Designing a minibinder against ribosome-binding factor A

The target is ribosome-binding factor A from Bacillota: MADKKGRINSIITRNLCDIIMKEMQDPIVKLSSINEVKVNRDHSFAHVYVAHLQTEKTEELVNFLNKNKGFIRSRLAKSVDLYKIPDLIFVADTLYDQGAKIDNIINSWKK

The starting binder is: DWKLNQIQFFQKLFQKIVKKVQKALKEAAKEAKKGGEGGEASEKIQELVKAMQEFAETFFERMIRLMAEDD

Predicted structure:
């Protein structure tokens, strides 16, 4: 009970990684990572922060995962023993923004 | 193991960014040596170094968080 919030985030992260990496065959997920999961207080939503190693593909990754979020949530519900399964919201991670900033700086030098 | 996958992802991302930054800094040093404007080159280098420092801080914070999950 006392560490329920941290345990829930960890449980969701581990199971999402398994579902995405093992059950989804699209090439977009092969160089991706789930970096952080934040479940809201009433457990109705979970923000899942993801990034692709090729930073320009992170938006494609986010779109793909959100398009398939119903399937992913359904599999999550079958694989975990949680009282309430949150709706999933996939968003781009902060490292994506920082990597894009570096790319923009370097590209501005060439023009 | 999901933890190992995250560690490998962050390591690959860090190496990729370091290589890009090193290449860009080497090219900027060559242009300054060819008689480019030293003030402009210094500002560009400082901007890139600051962005790299912010990236490195986020990277290490994430690695420390991952390693703090002992057991």
């Amino acid at each position: 009970m006392a560490d329920k919030k941290g345990r829930i985030n960890s449980i969701i992260t581990r199971n999402l990684c398994d579902i995405i990496m093992k059950e989804m065959q699209d090439p977009i997920v092969k160089l991706s990572s789930i970096n952080e999961v934040k479940v809201n207080r009433d457990h109705s939503f979970a923000h899942v922060y993801v990034a692709h190693l090729q930073t320009e593909k992170t938006e494609e990754l986010v779109n793909f995962l959100n398009k398939n979020k119903g399937f992913i949530r359904s599999r999550l519900a079958k694989s975990v023993d949680l009282y309430k399964i949150p709706d999933l919201i996939f968003v781009a991670d902060t490292l994506y923004d920082q990597g894009a900033k570096i790319d923009n700086i370097i590209n501005s030098w060439k023009k | 193991d999901w933890k190992l996958n995250q560690i490998q992802f962050f390591q690959k991302l860090f190496q990729k960014i370091v290589k890009k930054v090193q290449k860009a800094l080497k090219e900027a040093a060559k242009e300054a040596k060819k008689g480019g404007e030293g003030g402009e080159a210094s500002e560009k280098i400082q901007e890139l170094v600051k962005a790299m420092q912010e990236f490195a801080e986020t990277f290490f914070e994430r690695m420390i968080r991952l390693m703090a999950e002992d057991d």

All structures and outcomes described here are computed predictions, and none was measured in an experiment.

Is predicted binding enhanced by V21L and A24L, both in the binder's first helix? No, it is diminished. In the starting design, V21 grazes the target's I102, while A24 sits against I106 and W109 on the same target helix. The mutant has no reliable placement on the target. Both leucines add bulk, so crowding is a plausible cause, though either could be responsible.

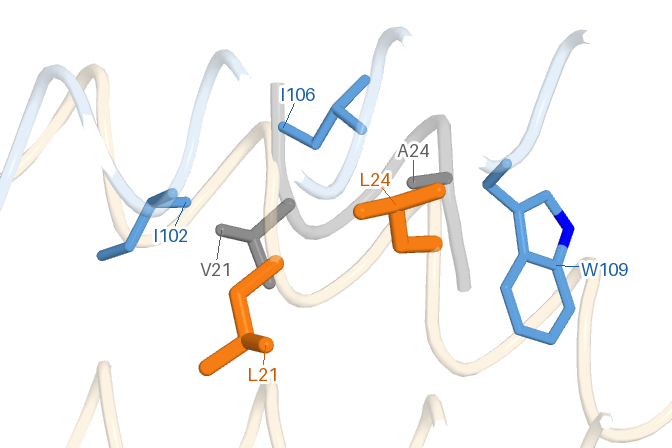
A24L and V21L beside the target's I102, I106 and W109, with old side chains gray, new ones orange and target residues blue. Dashes in these pictures mark polar contacts in a single prediction; the text counts only contacts that most of the models share.

Which is predicted to bind more tightly, the K44Y, E54H mutant or the starting design? Neither; they look equivalent. In the binder's second helix, K44 touches the target's W109, and tyrosine extends that contact to I105 and I106. H54 trades a salt bridge with target K101 for a hydrogen bond to Q98. Elsewhere, binder A41 reaches W109, but A24 and A28 leave it and K16 loses a hydrogen bond. Gains and losses may cancel, and neither mutation is kept.

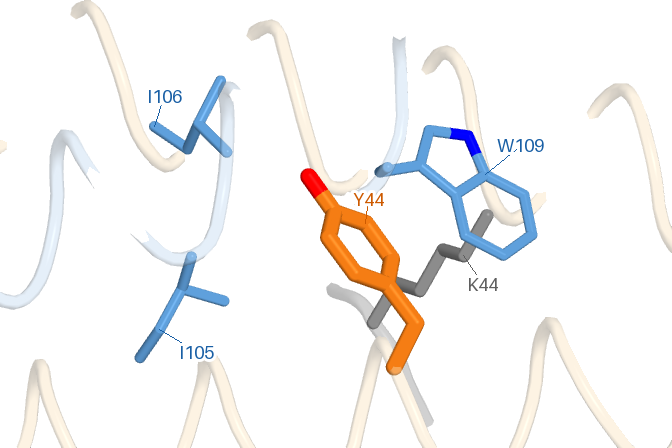
K44Y with the target's I105, I106 and W109.

Which direction does predicted binding move with F9L and K20R in the first helix? Nowhere; it stays about flat. F9 spreads over the target's strand residues S32, S33, A51 and H52 and the loop residue L53, whereas the smaller leucine reaches only A51 and L53. Arginine preserves K20's salt bridge to target D103, and adds contact with I106 and a hydrogen bond to N107. That may offset the lost coverage. The starting design stays.

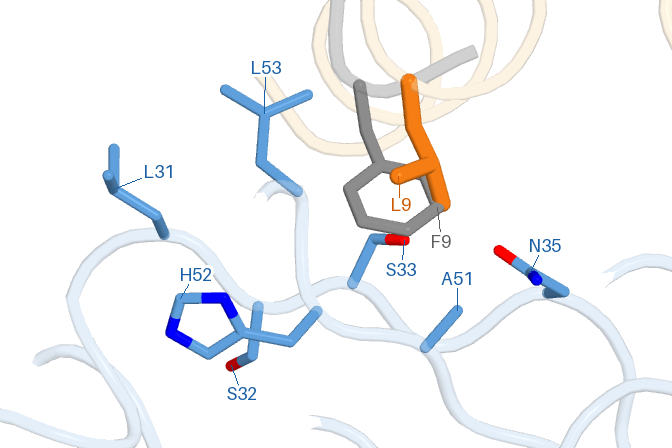
F9L among the target's S32, S33, A51, H52 and L53.

Do L25N and L48R enhance predicted binding? No, they diminish it. L25, in the first helix, only brushes the target's W109, but L48, in the second, nestles against I105, I106 and W109. No dependable complex emerges for the mutant. A charged arginine is probably a poor partner for that hydrophobic patch, although asparagine, which disfavors helices, could also contribute.

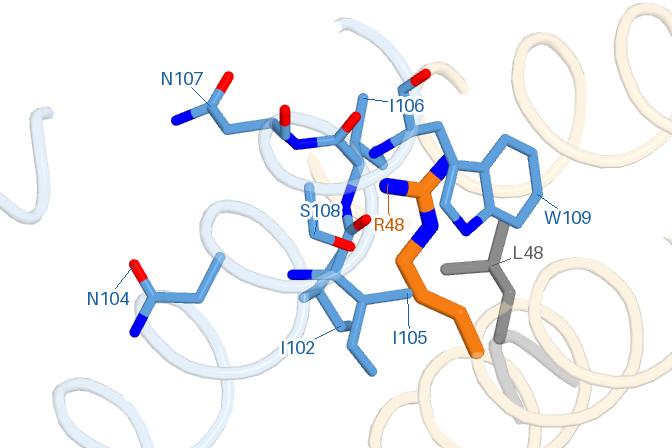
L48R near the target's I105, I106 and W109, with the mutant overlaid on the earlier design's pose.

Compare the Q6D, K16Q mutant with the starting design: which is expected to bind more tightly? The starting design. Both original residues hydrogen-bond from the first helix to the target's backbone, Q6 at I34 and K16 at L53. The mutant's position is too uncertain to read contacts from. Aspartate is shorter than glutamine and cannot normally donate a hydrogen bond, which might matter, but the pair does not separate the two effects.

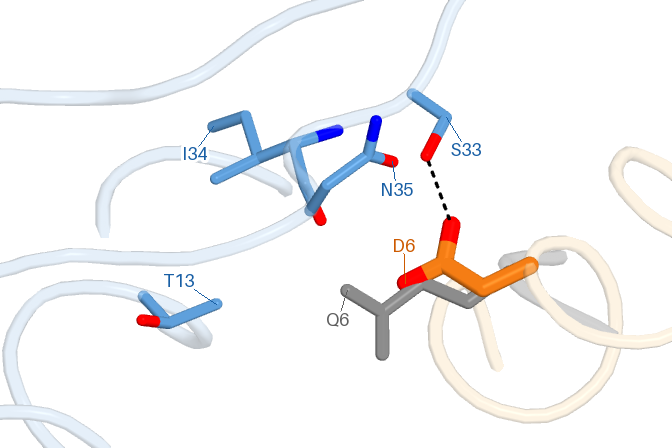
Q6D next to the target's S33, I34 and N35.

Where does predicted binding go with K12E, L48A and R62K? Downward. Beforehand, the binder's K12 lies against target L53, L48 covers the hydrophobic patch, and R62 in the second helix forms a salt bridge with target D93. The mutant finds no convincing pose. Lysine retains the charge at position 62, so reversing the charge at 12 or shrinking residue 48 seems the likelier trouble.

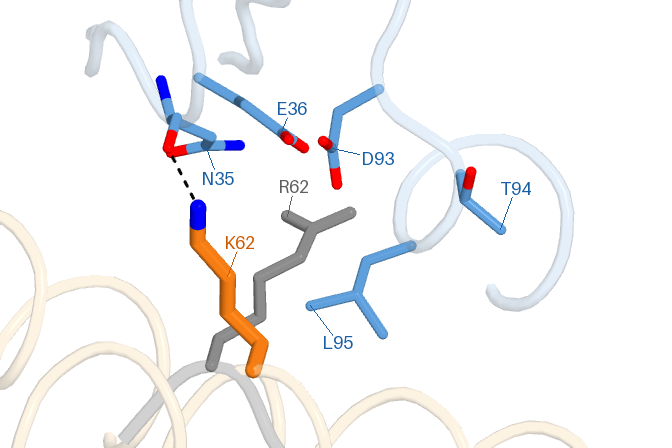
R62K near the target's N35, E36, D93 and L95.

Is modelled binding improved by L25M, A28T and E47Q? No, it is essentially unaltered. The binder's T28 touches target W109 as alanine did, and Q47 rests on I105 as glutamate did, suggesting that this second-helix contact needs no charge. M25 makes no lasting contact, but leucine had little to lose there. None of these mutations is adopted.

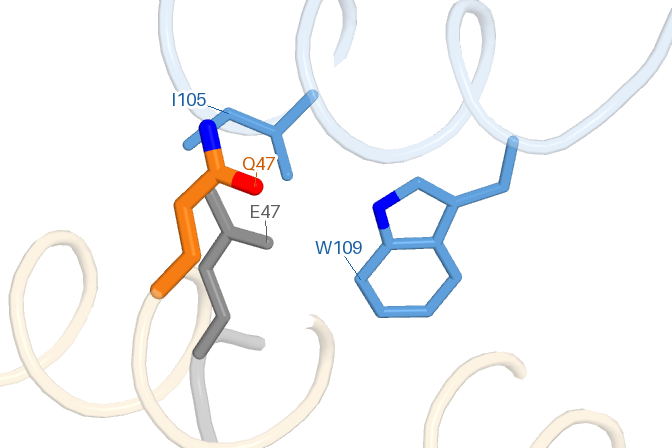
E47Q beside the target's I105 and W109.

Between the A28M, R62H mutant and the starting design, which has the tighter predicted binding? The mutant, which becomes the best design so far. M28, in the first helix, offers the target's W109 a longer hydrophobic side chain. H62 replaces the salt bridge to target D93 with a hydrogen bond and also lies against N35 and L95. Binder E31 and A41 now meet W109 as A24 and L48 withdraw from it, and K20 reaches I106. A closer fit at either site could explain the gain, and both mutations carry forward.

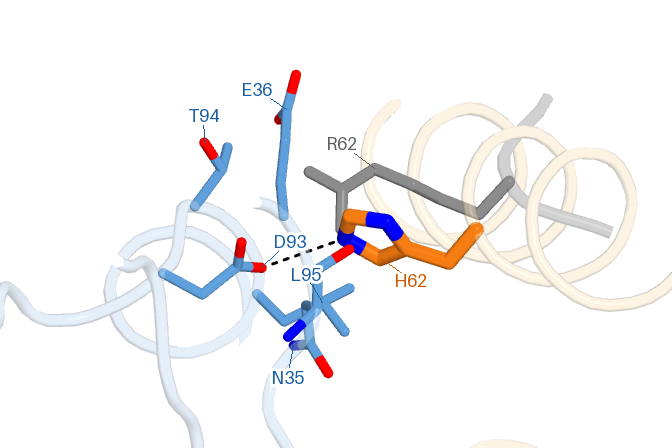
R62H with the target's N35, D93 and L95.

Which way do F9W, K44R and F55N move predicted binding? Downward, so they are dropped. In the best design so far, F9 covers the target's strands, K44 touches W109 and hydrogen-bonds to S108, and F55 reaches from the second helix to L95, Q98 and I102. The mutant cannot be placed with confidence. Tryptophan may be too large at position 9, and asparagine gives up a broad hydrophobic surface at 55, but the blame cannot be assigned.

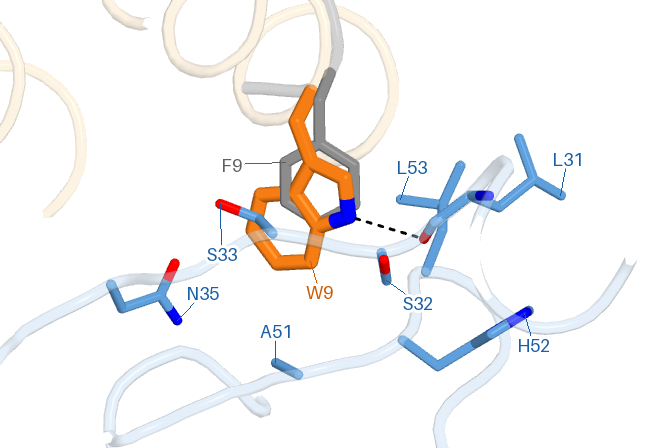
F9W against the target's S32, S33, A51, H52 and L53.

Is predicted binding enhanced by F10H and K16Y in the first helix? No, it is diminished. F10 touches the target's N35 and L95, while the more polar histidine keeps only N35. K16 by now only skims target L53, Q54 and T55, and tyrosine makes no consistent contact. Binder K20 also slips off I106. Polarity beside L95 or an ill-fitting ring at 16 could be the cost, and both mutations are left behind.

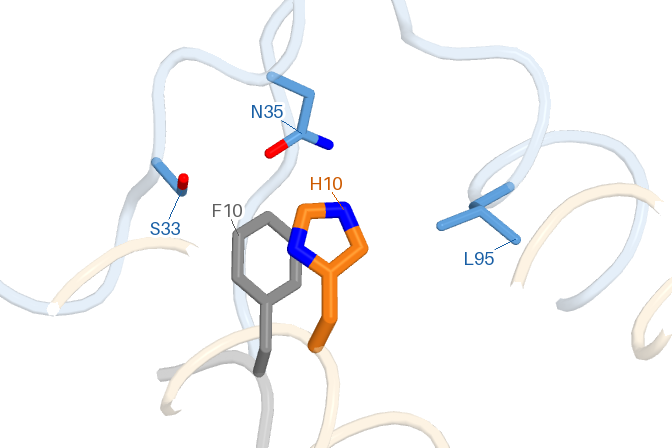
F10H near the target's S33, N35 and L95.

Which should bind more tightly according to the predictions, the W2E, K20H mutant or the best design so far? The best design so far, by a wide margin. At the start of the binder, W2 lies on the target's helical R14 and C17, while K20 pairs with D103 and touches I106. The mutant yields no trustworthy arrangement. Glutamate lacks tryptophan's broad ring, and histidine is shorter than lysine and mostly uncharged, so two separate anchors may have weakened together.

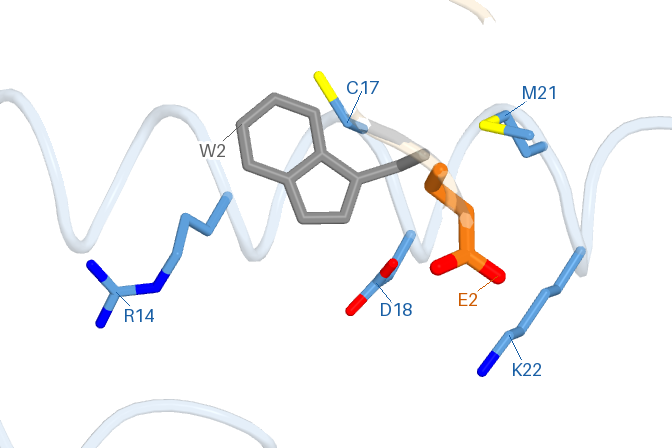
W2E near the target's R14 and C17, with the mutant superimposed on the earlier design's pose.

Which direction does predicted binding take with I17V and L48H? Sharply downward. I17, in the first helix, makes only glancing contact with the target's I102, whereas L48 sits against I105 and I106. No reliable pose remains. Valine is a modest trim, so a polar ring facing two isoleucines is the stronger suspect, though it is not tested alone.

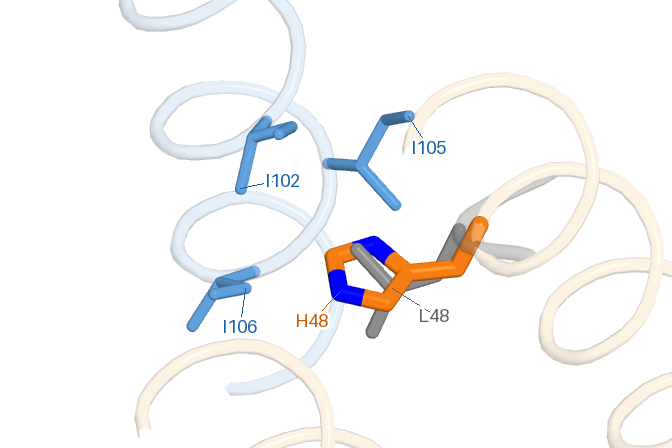
L48H by the target's I102, I105 and I106, with the mutant laid over the earlier design's pose.

Do L48Q and H62N strengthen predicted binding? No, they greatly diminish it, and the mutant's placement is uncertain. Glutamine puts a polar amide where leucine met the target's I105 and I106, and asparagine removes the ring that lay against N35 and L95. Arginine, alanine, histidine and glutamine at binder position 48 have all appeared in poorer mutants. Each came with other mutations, but the pattern suggests a need for a sizeable hydrophobic side chain.

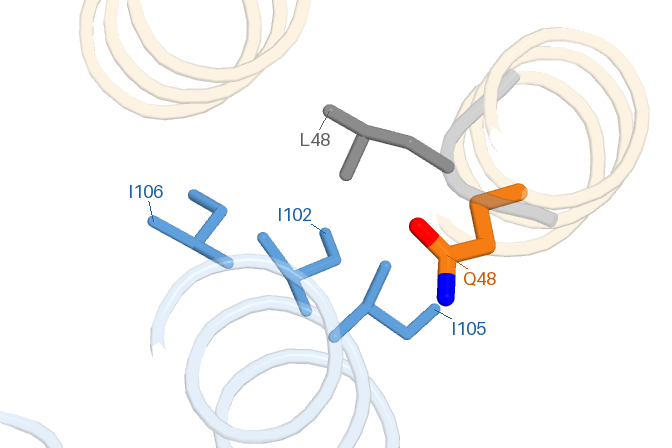
L48Q facing the target's I102, I105 and I106, with the mutant set onto the earlier design's pose.

Compare the F10L, I17Y mutant with the best design so far: which is predicted to bind more tightly? The mutant, by a large margin, and both mutations are kept. Where isoleucine hardly reached the target's I102, Y17 lies against T55, G99, I102 and D103, hydrogen-bonding to T55 and D103. Glycine has no side chain, so G99 plausibly leaves room for the ring. Binder F55 also gains contact with G99, while K20 leaves I106. L10 only grazes target N35 and L95, so the contacts point to tyrosine, although no mutant isolates it.

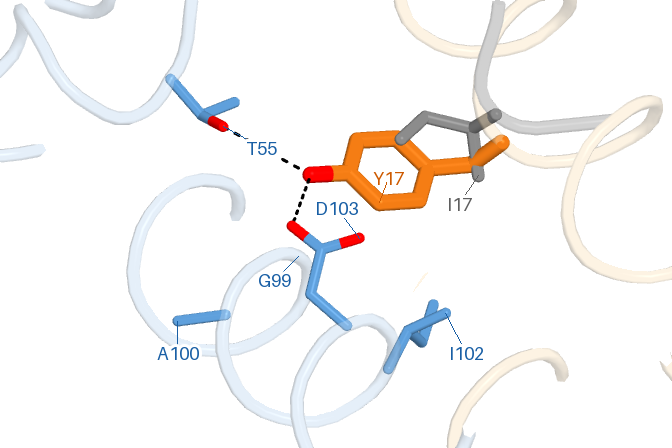
I17Y among the target's T55, G99, I102 and D103.

How does predicted binding shift with K44W and A51N in the second helix? It stays about flat, and neither is kept. W44 touches the target's I105, S108 and W109 but gives up lysine's hydrogen bond to S108. N51 rests on target I105, where alanine met K101, and binder E54 loses its salt bridge to K101. As with the earlier tyrosine, a ring at position 44 brings no net gain in this combination.

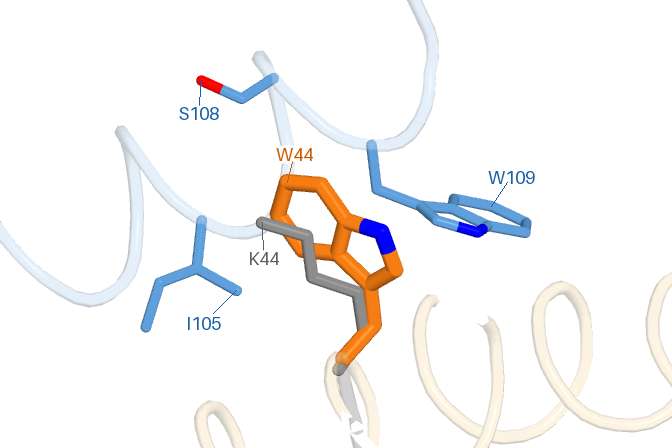
K44W with the target's I105, S108 and W109.

Is predicted binding enhanced by K16Q, E69M and D70P? Yes, enhanced, and all three are kept. In the binder's tail, M69 rests on the target's S10, which glutamate only brushed. P70 gives up aspartate's salt bridge to target R7, but fits against G6 and S10 and hydrogen-bonds to S10 through its backbone. The backbone of binder D71 gains a hydrogen bond to target R14, while Y17 loses its bond to T55. Proline may steady the tail against this target helix. Q16 holds the target's L53 backbone as lysine did, hinting that Q6D was the problem in the earlier pairing, albeit in a different background.

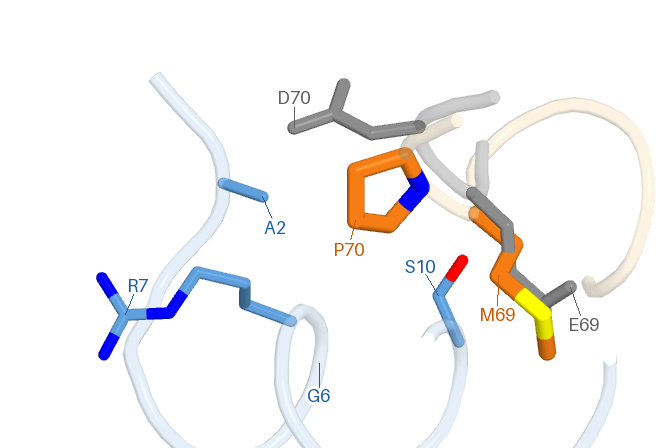
D70P and E69M beside the target's G6, R7, S10 and R14.

The best design overall carries F10L, K16Q, I17Y, A28M, R62H, E69M and D70P, and is predicted to bind far better than the start, with a confidently modelled interface: DWKLNQIQFLQKLFQQYVKKVQKALKEMAKEAKKGGEGGEASEKIQELVKAMQEFAETFFEHMIRLMAMPD

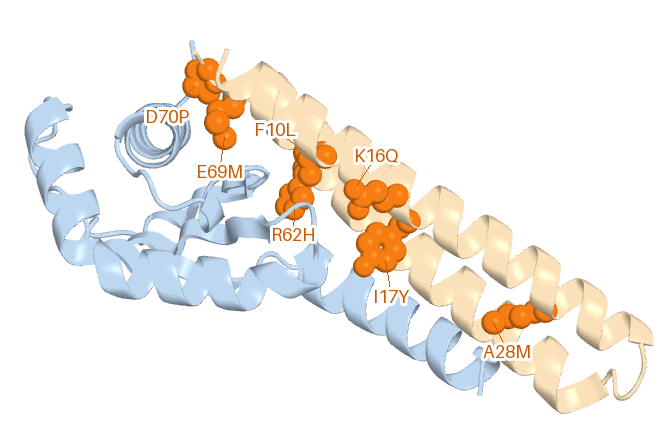
The whole final complex, with the target pale blue, the binder pale orange and side chains that differ from the start as orange spheres.

What does this target want from a binder? Along its helix from T94 to W109, the predictions favor hydrophobic partners: binder F55 over L95 and I102, L48 on I105 and I106, and M28 on W109. They favor tyrosine at binder position 17, covering target G99 and hydrogen-bonding to D103, with a long positive side chain at 20 pairing with that same aspartate. Around the target's strands and loops, they favor F9 for coverage, hydrogen-bond donors at 6 and 16, and H62 beside D93. The target's first helix is met by the binder's W2 and a tail containing M69 and P70.

The predictions argue against polar or tiny residues at binder position 48 and, less firmly, against enlarging 21 and 24 together or stripping the aromatic rings from 2 and 55. Because mutations always came in groups, these preferences for single positions remain inferences.